The nanobody in this run covered a largely helical surface of a SKP1-like protein from Striga, where hydrophobic side chains lie among polar and charged ones. All structures were computed, and every statement about binding is a prediction from a modelled interface, not a measurement.

Target sequence: MAATESKMIVLSTSDGEIFEVDESVACESQTIKHMIEDGCSTNAIPLPNVSSEVLSKVIDYCRRHVEEKAEDKLKEFDAEFVKVDNGLLLELIKAANYLNIEGMLDITCKAVADMIKNMSIEEIRVHLNITNDFTKEEEDEIRKENAWAFE

Starting nanobody: QVQLQESGGGLVQAGGSLRLSCAASGRTSLLLGMGWFRQAPGKEREFVAAVFYDGDSTYYADSVKGRFTISRDNAKNTVFLQMNSLKPEDTAVYYCAGDYLLLGIFLGDDADYWGKGTQVTVSS

Predicted complex (target, then binder):
């Protein structure tokens, strides 16, 4: 039996994958931090709206921001982090919001803003529509949230 | 549930100004886009202006460019429309709109959330 200095947090994804991360990394998510503080981490914490591909990128962000203290190196990491296709970028925004990771939300939203800054509405429509497939389920869920507005 | 409430409409003489406000309340998670649409009697609802989450990326219908200015205050989840040099053709019910992640305002689809509208009437 060895002395234990850190606690591992187990996360499960929407597609059934299991991730183990240090507690300090997991706590970069305010949502996960709250669950840990409430004693809800004795079993895997389910993340039903986050796929394994997206969670892998989220963990990369959180780990680097825990481990790296040099501001210029973090700026370089963040700039590279958002160089992904538009579909993945939008999924990262959804994950950052869902998991309440303020820094990740800021850099991903800024990346979208920079992308569309000089585009017309028609250009945005073509660019984002080609790369952004919303499922029928996602549209239906948003329509339910707006049901009162259409009565 | 997100609720949008417009204010600031009214009657104004041609050449005058009005400032519309729209406050979001309820589960006001990230609204990436906010904007304004308008509908005159017997016409289809039309896009007026939109602003992205950054507060700086703004978009306008050609008919209002140079006369209207959109802005937002993310701390208060509020969007504003400053309408100057108003014309009788600007008479309409103005609707506040908000998008979560579908970006409907920017993609030309229905927005995720709509206000109940505020009347703007511009007299000759």
């Amino acid at each position: 039996m060895a002395a234990t200095e850190s606690k591992m947090i187990v996360l499960s994804t929407s597609d059934g994958e299991i991730f183990e991360v240090d507690e300090s990394v997991a706590c970069e998510s305010q949502t996960i931090k709250h669950m840990i503080e409430d004693g809800c981490s004795t079993n895997a914490i389910p993340l039903p709206n986050v796929s394994s591909e997206v969670l892998s990128k989220v963990i990369d962000y959180c780990r680097r921001h825990v481990e790296e203290k040099a501001e210029d190196k973090l700026k370089e990491f963040d700039a590279e982090f958002v160089k992904v296709d538009n579909g993945l970028l939008l999924e990262l925004i959804k994950a950052a919001n869902y998991l309440n990771i303020e820094g990740m939300l800021d850099i991903t939203c800024k990346a979208v803003a920079d992308m569309i800054k000089n585009m017309s509405i028609e250009e945005i429509r073509v660019h984002l529509n080609i790369t952004n497939d919303f499922t029928k389920e996602e549209e239906d869920e948003i329509r339910k949230e707006n049901a009162w507005a259409f009565e | 549930q997100v609720q949008l409430q417009e204010s600031g409409g009214g009657l104004v003489q041609a050449g005058g100004s009005l400032r519309l406000s729209c406050a979001a309340s309820g589960r006001t998670s990230l609204l990436l886009g906010m904007g304004w649409f308008r509908q005159a009697p017997g016409k289809e609802r039309e896009f007026v202006a939109a602003v992205f989450y950054d507060g700086d990326s703004t978009y306008y219908a050609d008919s209002v460019k140079g006369r209207f200015t959109i802005s937002r205050d993310n701390a208060k989840n509020t969007v504003f429309l400053q309408m100057n040099s108003l014309k009788p053709e600007d008479t309409a019910v103005y609707y506040c709109a908000g998008d979560y992640l579908l970006l409907g305002i920017f993609l030309g689809d229905d927005a995720d959330y709509w206000g109940k509208g505020t009347q703007v009437t511009v007299s000759s």

Numbering is sequential along each chain, not by an antibody scheme. Substitutions were always in the binder, and each round was compared with the reference, the best design up to that point.

Round 1 made Leu101Trp in CDR3, where the leucine packed against the target's Lys94. The predicted effect on binding was detrimental. The variant had no reliable pose, so it is only an inference that the indole was too bulky beside the lysine.

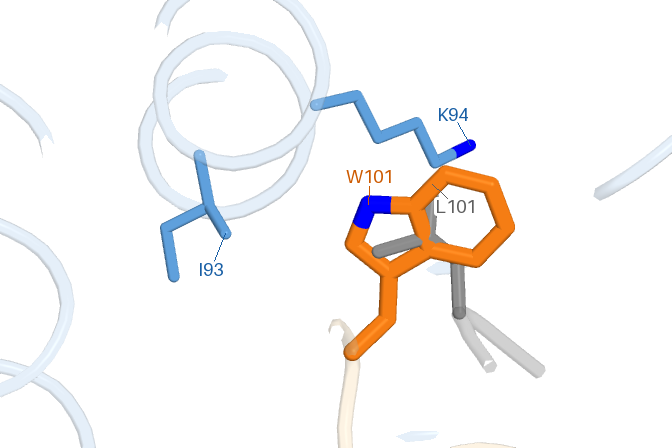
Leu101Trp beside target Ile93 and Lys94, with the old side chain gray, the new one orange and target residues blue. The close-ups each come from a single predicted structure, whose polar contacts are dashed; some don't hold up in repeat predictions, and the text doesn't count them.

Round 2 tried Phe52Thr in CDR2, replacing a ring that lay on the target's Val112, Ala113 and Ile116. Weaker binding was computed, and the binder could not be placed with confidence. A small polar side chain probably left that hydrophobic patch poorly covered.

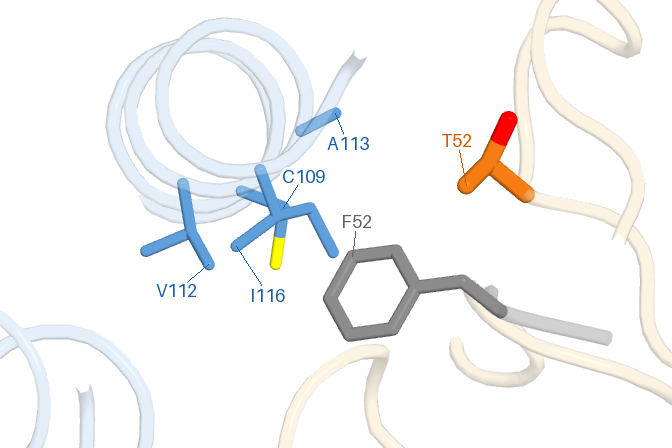
Phe52Thr with target Cys109, Val112, Ala113 and Ile116.

Round 3 combined Phe106His + Gly108Leu + Asp112Glu in CDR3. Phe106 packed on the target's Ile121 and Ile124, Gly108 grazed its Arg125, and Asp112 had no steady partner. The set was predicted to reduce affinity and gave no dependable pose. Histidine may suit two isoleucines poorly, but the three changes could not be separated.

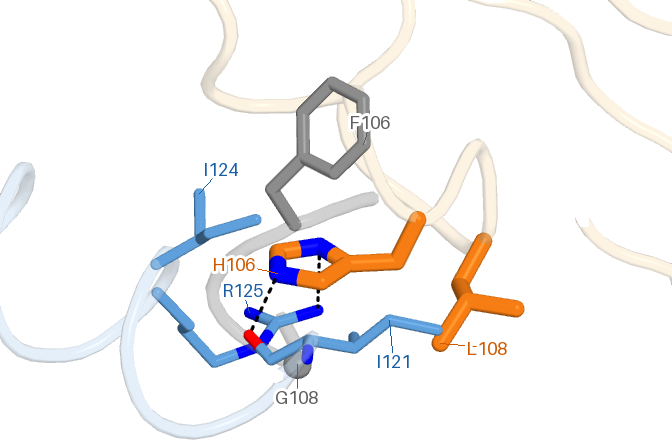
Phe106His and Gly108Leu near target Ile121, Ile124 and Arg125.

Round 4 brought Tyr53Trp + Ser57Gly + Ala111Leu. In CDR2, Tyr53 rested on the target's Cys109 and Ser57 brushed Ala113 and Lys117, while Ala111 in CDR3 made no lasting contact. The modelled effect was unfavorable. With the pose uncertain, neither added bulk nor a looser backbone could be singled out.

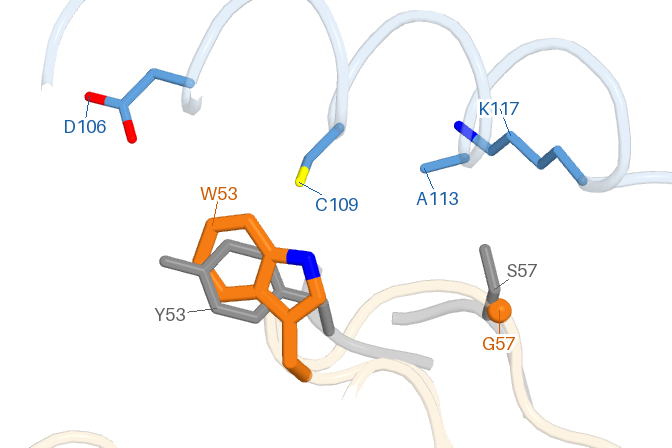
Tyr53Trp and Ser57Gly, laid onto the reference pose, with target Asp106, Cys109, Ala113 and Lys117.

Round 5 tested Asp112Trp alone, at a CDR3 position without steady target contact. Binding was computed to weaken, and no convincing pose emerged. The contacts did not explain this, though exchanging a charge for a large ring might have disturbed the loop.

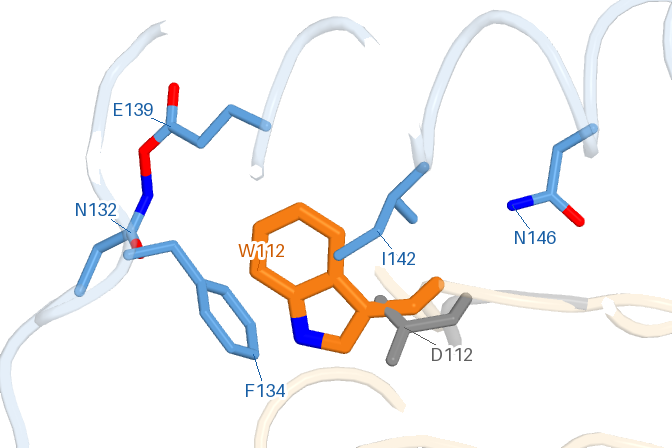
Asp112Trp with target Asn132, Phe134, Glu139, Ile142 and Asn146.

Round 6 made Leu32Gln in CDR1, where the leucine only skimmed the target's Cys109. The prediction was lower affinity, again without a trustworthy pose. Perhaps the leucine's hydrophobicity supported the loops more than its light contact suggested.

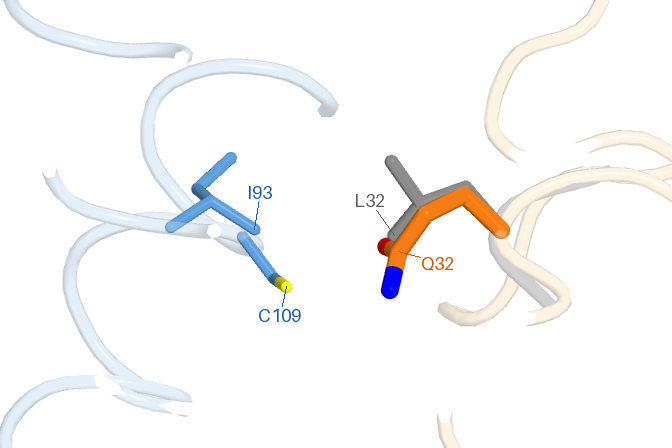
Leu32Gln, laid onto the reference pose, near target Ile93 and Cys109.

Round 7 paired Asp54Phe + Asp112Thr. Asp54 in CDR2 packed against the target's Ala113, and Asp112 had no regular partner. The predicted effect was adverse, and the binder's placement was doubtful. Two negative charges were removed and a ring added together, leaving the cause open.

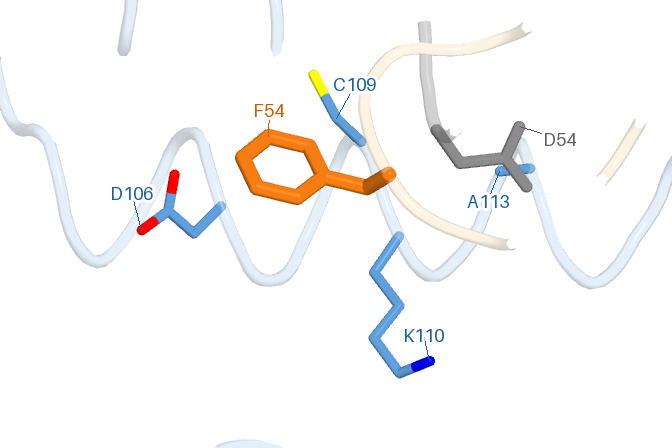
Asp54Phe with target Asp106, Cys109, Lys110 and Ala113.

Round 8 tried Tyr53Trp + Tyr59Leu in CDR2. Tyr53 touched the target's Cys109, while Tyr59 packed on Ile121 and Ile124 and hydrogen-bonded to the backbone of Ile116. The calculation gave weaker binding and no settled pose. Leucine cannot make that side-chain hydrogen bond, though the tryptophan, shared with round 4, may also have contributed.

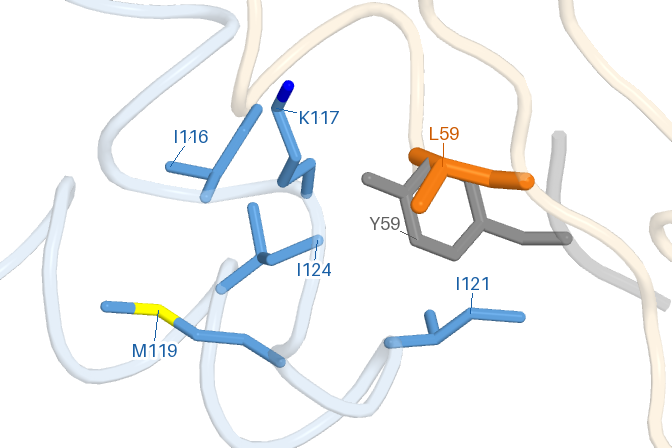
Tyr59Leu with target Ile116, Lys117, Met119, Ile121 and Ile124.

Round 9 introduced Ser29Tyr + Tyr113Asp. Ser29 in CDR1 lightly touched the target's Asn97, and Tyr113 in CDR3 packed on Asn146. Affinity was expected to fall, and the pose was unreliable. Crowding at the first site or lost packing at the second was plausible. The starting design was still the reference.

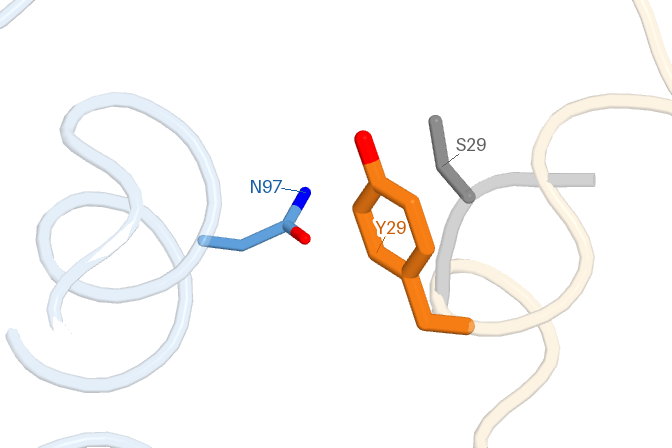
Ser29Tyr, laid onto the reference pose, beside target Asn97.

Round 10 changed all three loops with Leu30Ser + Tyr53Arg + Leu107Tyr. The old residues packed on the target's Leu105, Cys109 and Arg125, respectively. The predicted effect was favorable, and this became the reference. In a shifted pose, Ser30 made a backbone hydrogen bond to the target's Asn97. Arg53 lay along Leu105 and Cys109 and formed a salt bridge with Asp106, while Tyr107 packed on Leu128 and Asn129 and hydrogen-bonded to the latter. The binder's Leu32 took over the contact with Leu105. Combining packing with polar bonds probably suited this mixed surface, though no substitution could be credited alone.

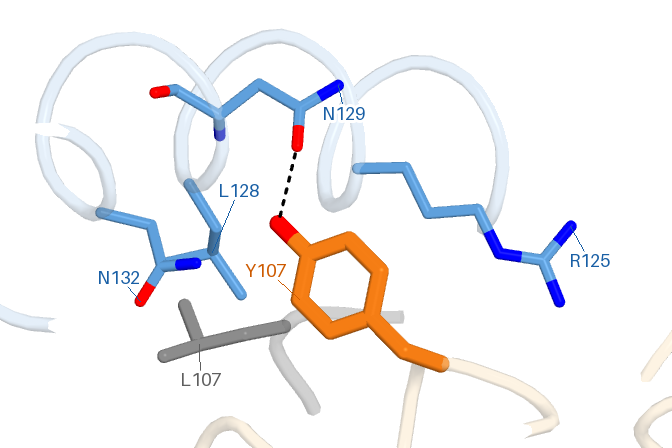
Leu107Tyr, with the two binders superposed, near target Arg125, Leu128, Asn129 and Asn132.

Round 11 made Gly108Pro in CDR3, where the glycine now had no steady target contact. Tighter binding was computed, and the proline was kept. It only grazed the target's Arg125, but the binder's Leu103 gained packing on Val112, while Tyr107 lost its hydrogen bond to Asn129. Proline restricts the backbone, so I suspect it helped by holding CDR3 in a useful shape.

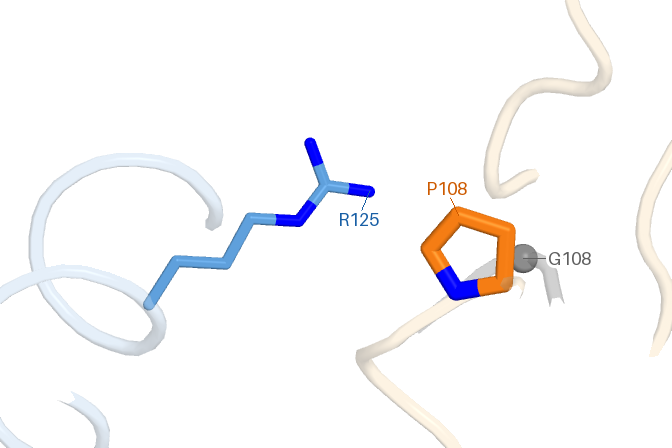
Gly108Pro beside target Arg125.

Round 12 combined Asp56Glu + Tyr100Glu. Asp56 in CDR2 had no lasting partner, and Tyr100 in CDR3 hydrogen-bonded through its backbone to the target's Asn97. The pair was predicted to enhance affinity and was carried forward. The pose shifted, yet Glu56 still made no steady contact and Glu100 kept the same bond, which needs no particular side chain. The contacts left the gain unexplained.

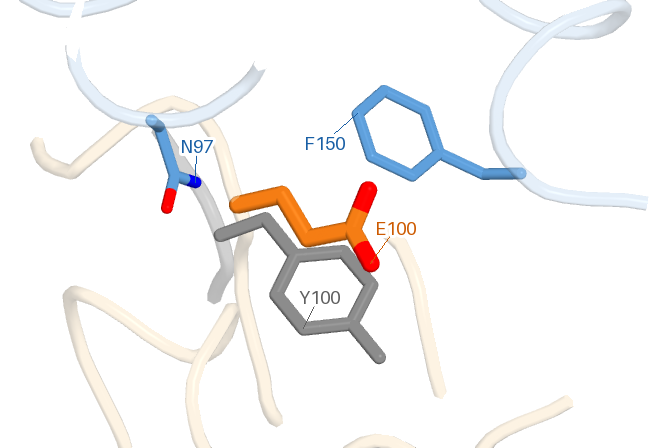
Tyr100Glu with target Asn97 and Phe150.

Round 13 tried Phe52Ile + Tyr59Val in CDR2. Both rings touched the target's Ile116, and Phe52 also covered Ala113. The modelled effect was detrimental. As the binder shifted, Ile52 kept only Ala113 and Val59 moved onto Ile121 and Ile124, while the binder's Leu103 lost Val112 and Ile124. Despite some new contacts elsewhere, the short branched side chains probably filled the space less well than the rings.

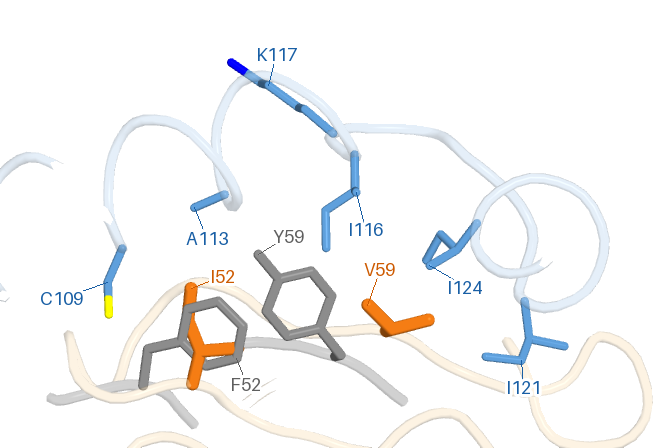
Tyr59Val and Phe52Ile with target Cys109, Ala113, Ile116, Lys117, Ile121 and Ile124.

Round 14 made Glu100Asp + Leu103Gln in CDR3. Glu100 had its backbone bond to the target's Asn97, and Leu103 nestled among Leu90, Val112, Ile124 and Leu128. Binding was computed to be weaker. The pose moved and Asp100 preserved the bond, but Gln103 retained only Leu128. A polar amide in that hydrophobic pocket was the likelier culprit, although it was not tested alone.

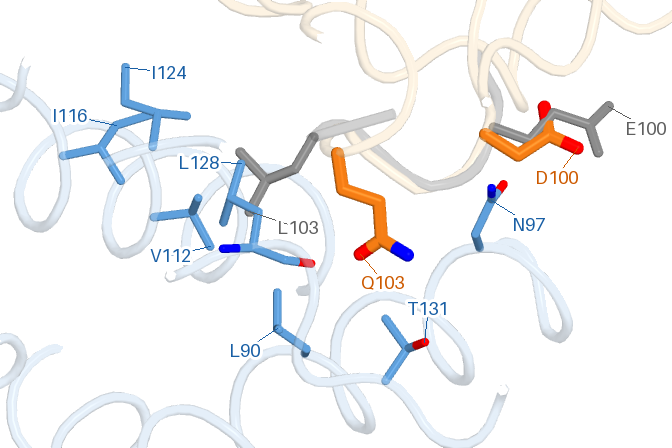
Leu103Gln and Glu100Asp with target Leu90, Asn97, Val112, Ile116, Ile124, Leu128 and Thr131.

Round 15 paired Tyr59Trp + Tyr113Phe. Tyr59 packed on the target's Ile116, whereas Tyr113 no longer had a steady contact. Predicted affinity dropped sharply. Trp59 still met Ile116 and Phe113 remained without a partner, but the pose shifted and the binder's Leu103 lost Ile124. The larger ring may have displaced the binder, though so small a change in contacts hardly explained the size of the loss.

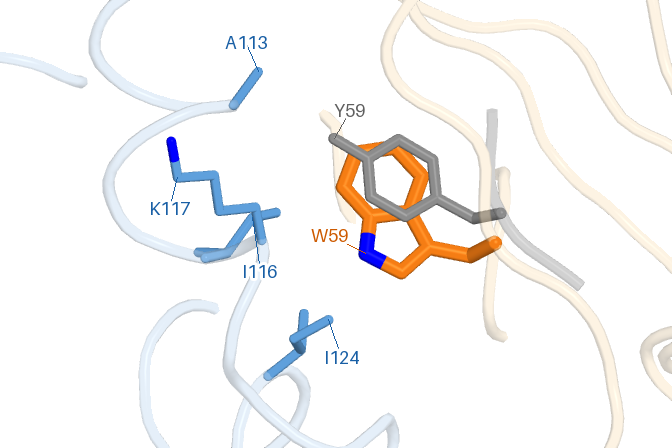
Tyr59Trp with target Ala113, Ile116, Lys117 and Ile124.

Round 16 tested Phe52Leu by itself, replacing the ring on the target's Ala113 and Ile116. The predicted effect was strongly detrimental. Leu52 reached only Ala113, and in the altered pose the binder's Leu103 lost Leu90 and Val112, while Leu32 lost Asn97. Taken with the threonine and isoleucine variants, this suggested that hydrophobicity alone was insufficient and that the broad, flat ring helped seat the neighboring loops.

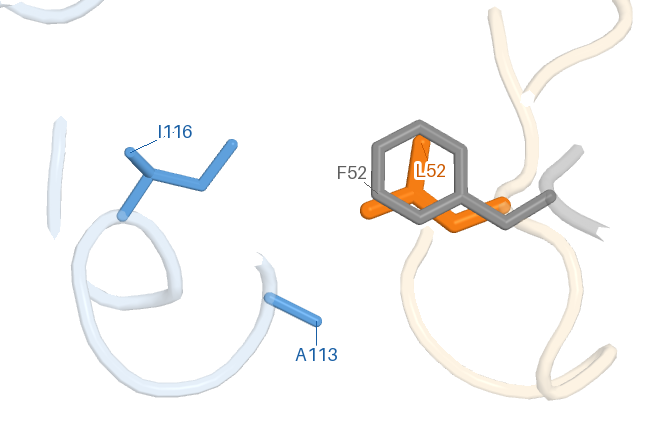
Phe52Leu with target Ala113 and Ile116.

Round 17 made Arg53Lys + Tyr107Trp. Arg53 packed on the target's Leu105 and Cys109 and paired with Asp106. Tyr107 by now lay on Ile121 and Arg125, hydrogen-bonding to the backbone there. Tighter binding was computed, and both substitutions were kept. In the shifted pose, Lys53 stayed on Leu105 and exchanged the salt bridge for a hydrogen bond to Asn97. Trp107 gave up the tyrosine's hydrogen bonding but spread across Ile121, Ile124 and Arg125. The binder's Leu32 moved onto Ile93 and Lys94, Ser29 replaced Ser30 in bonding to Asn97, and Phe52 left Ile116. Broader packing may have outweighed these losses, but neither substitution was isolated.

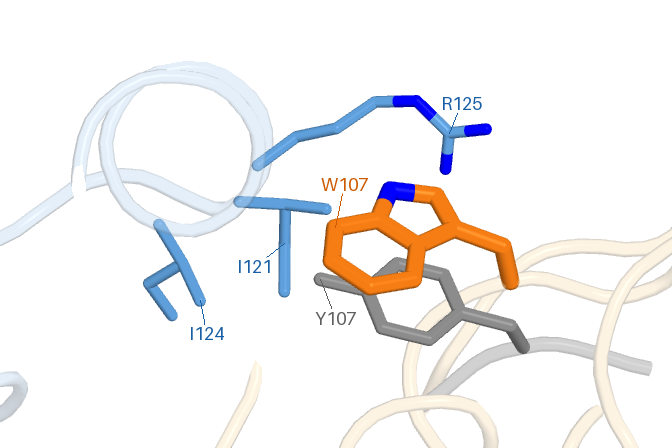
Tyr107Trp with target Ile121, Ile124 and Arg125.

That design was the best overall, with a confidently modelled interface and far better predicted binding than the start. It carried Leu30Ser + Tyr53Lys + Asp56Glu + Tyr100Glu + Leu107Trp + Gly108Pro.

Final nanobody: QVQLQESGGGLVQAGGSLRLSCAASGRTSSLLGMGWFRQAPGKEREFVAAVFKDGESTYYADSVKGRFTISRDNAKNTVFLQMNSLKPEDTAVYYCAGDELLLGIFWPDDADYWGKGTQVTVSS

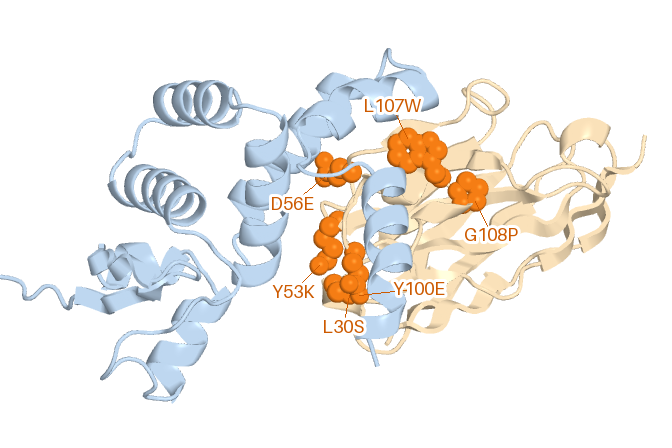
The final complex, with the target pale blue, the binder pale orange and side chains that differ from the start as orange spheres.

For this target, the predictions favored aromatic cover over the hydrophobic helical surface. The binder's Phe52 sat on the target's Cys109, Val112 and Ala113, while Phe47, Tyr59, Phe106 and Trp107 clustered around Ile121 and between them reached Ile116 and Ile124. Tyr59 also hydrogen-bonded to the backbone of the target's Met119. Leucine suited binder position 103, against Leu90 and Leu128, and position 32, against Ile93, Lys94 and Asn97.

Around that core, the models favored polar partners for the target's Asn97, supplied by the Ser29 backbone and Lys53, and the binder's Asp110 formed a salt bridge with Arg125. A long basic side chain at binder position 53 and proline at 108 accompanied predicted gains. The salt bridge to the target's Asp106 appeared dispensable, and the binder's Asp54 ended close to that like charge, a possible remaining weakness.

The predictions argued against smaller side chains at binder position 52, glutamine at 32, and tryptophan at 101 or 112. Less firmly, because these changes came in combinations, they also argued against replacing Tyr59 or putting polar residues at 103 and 106.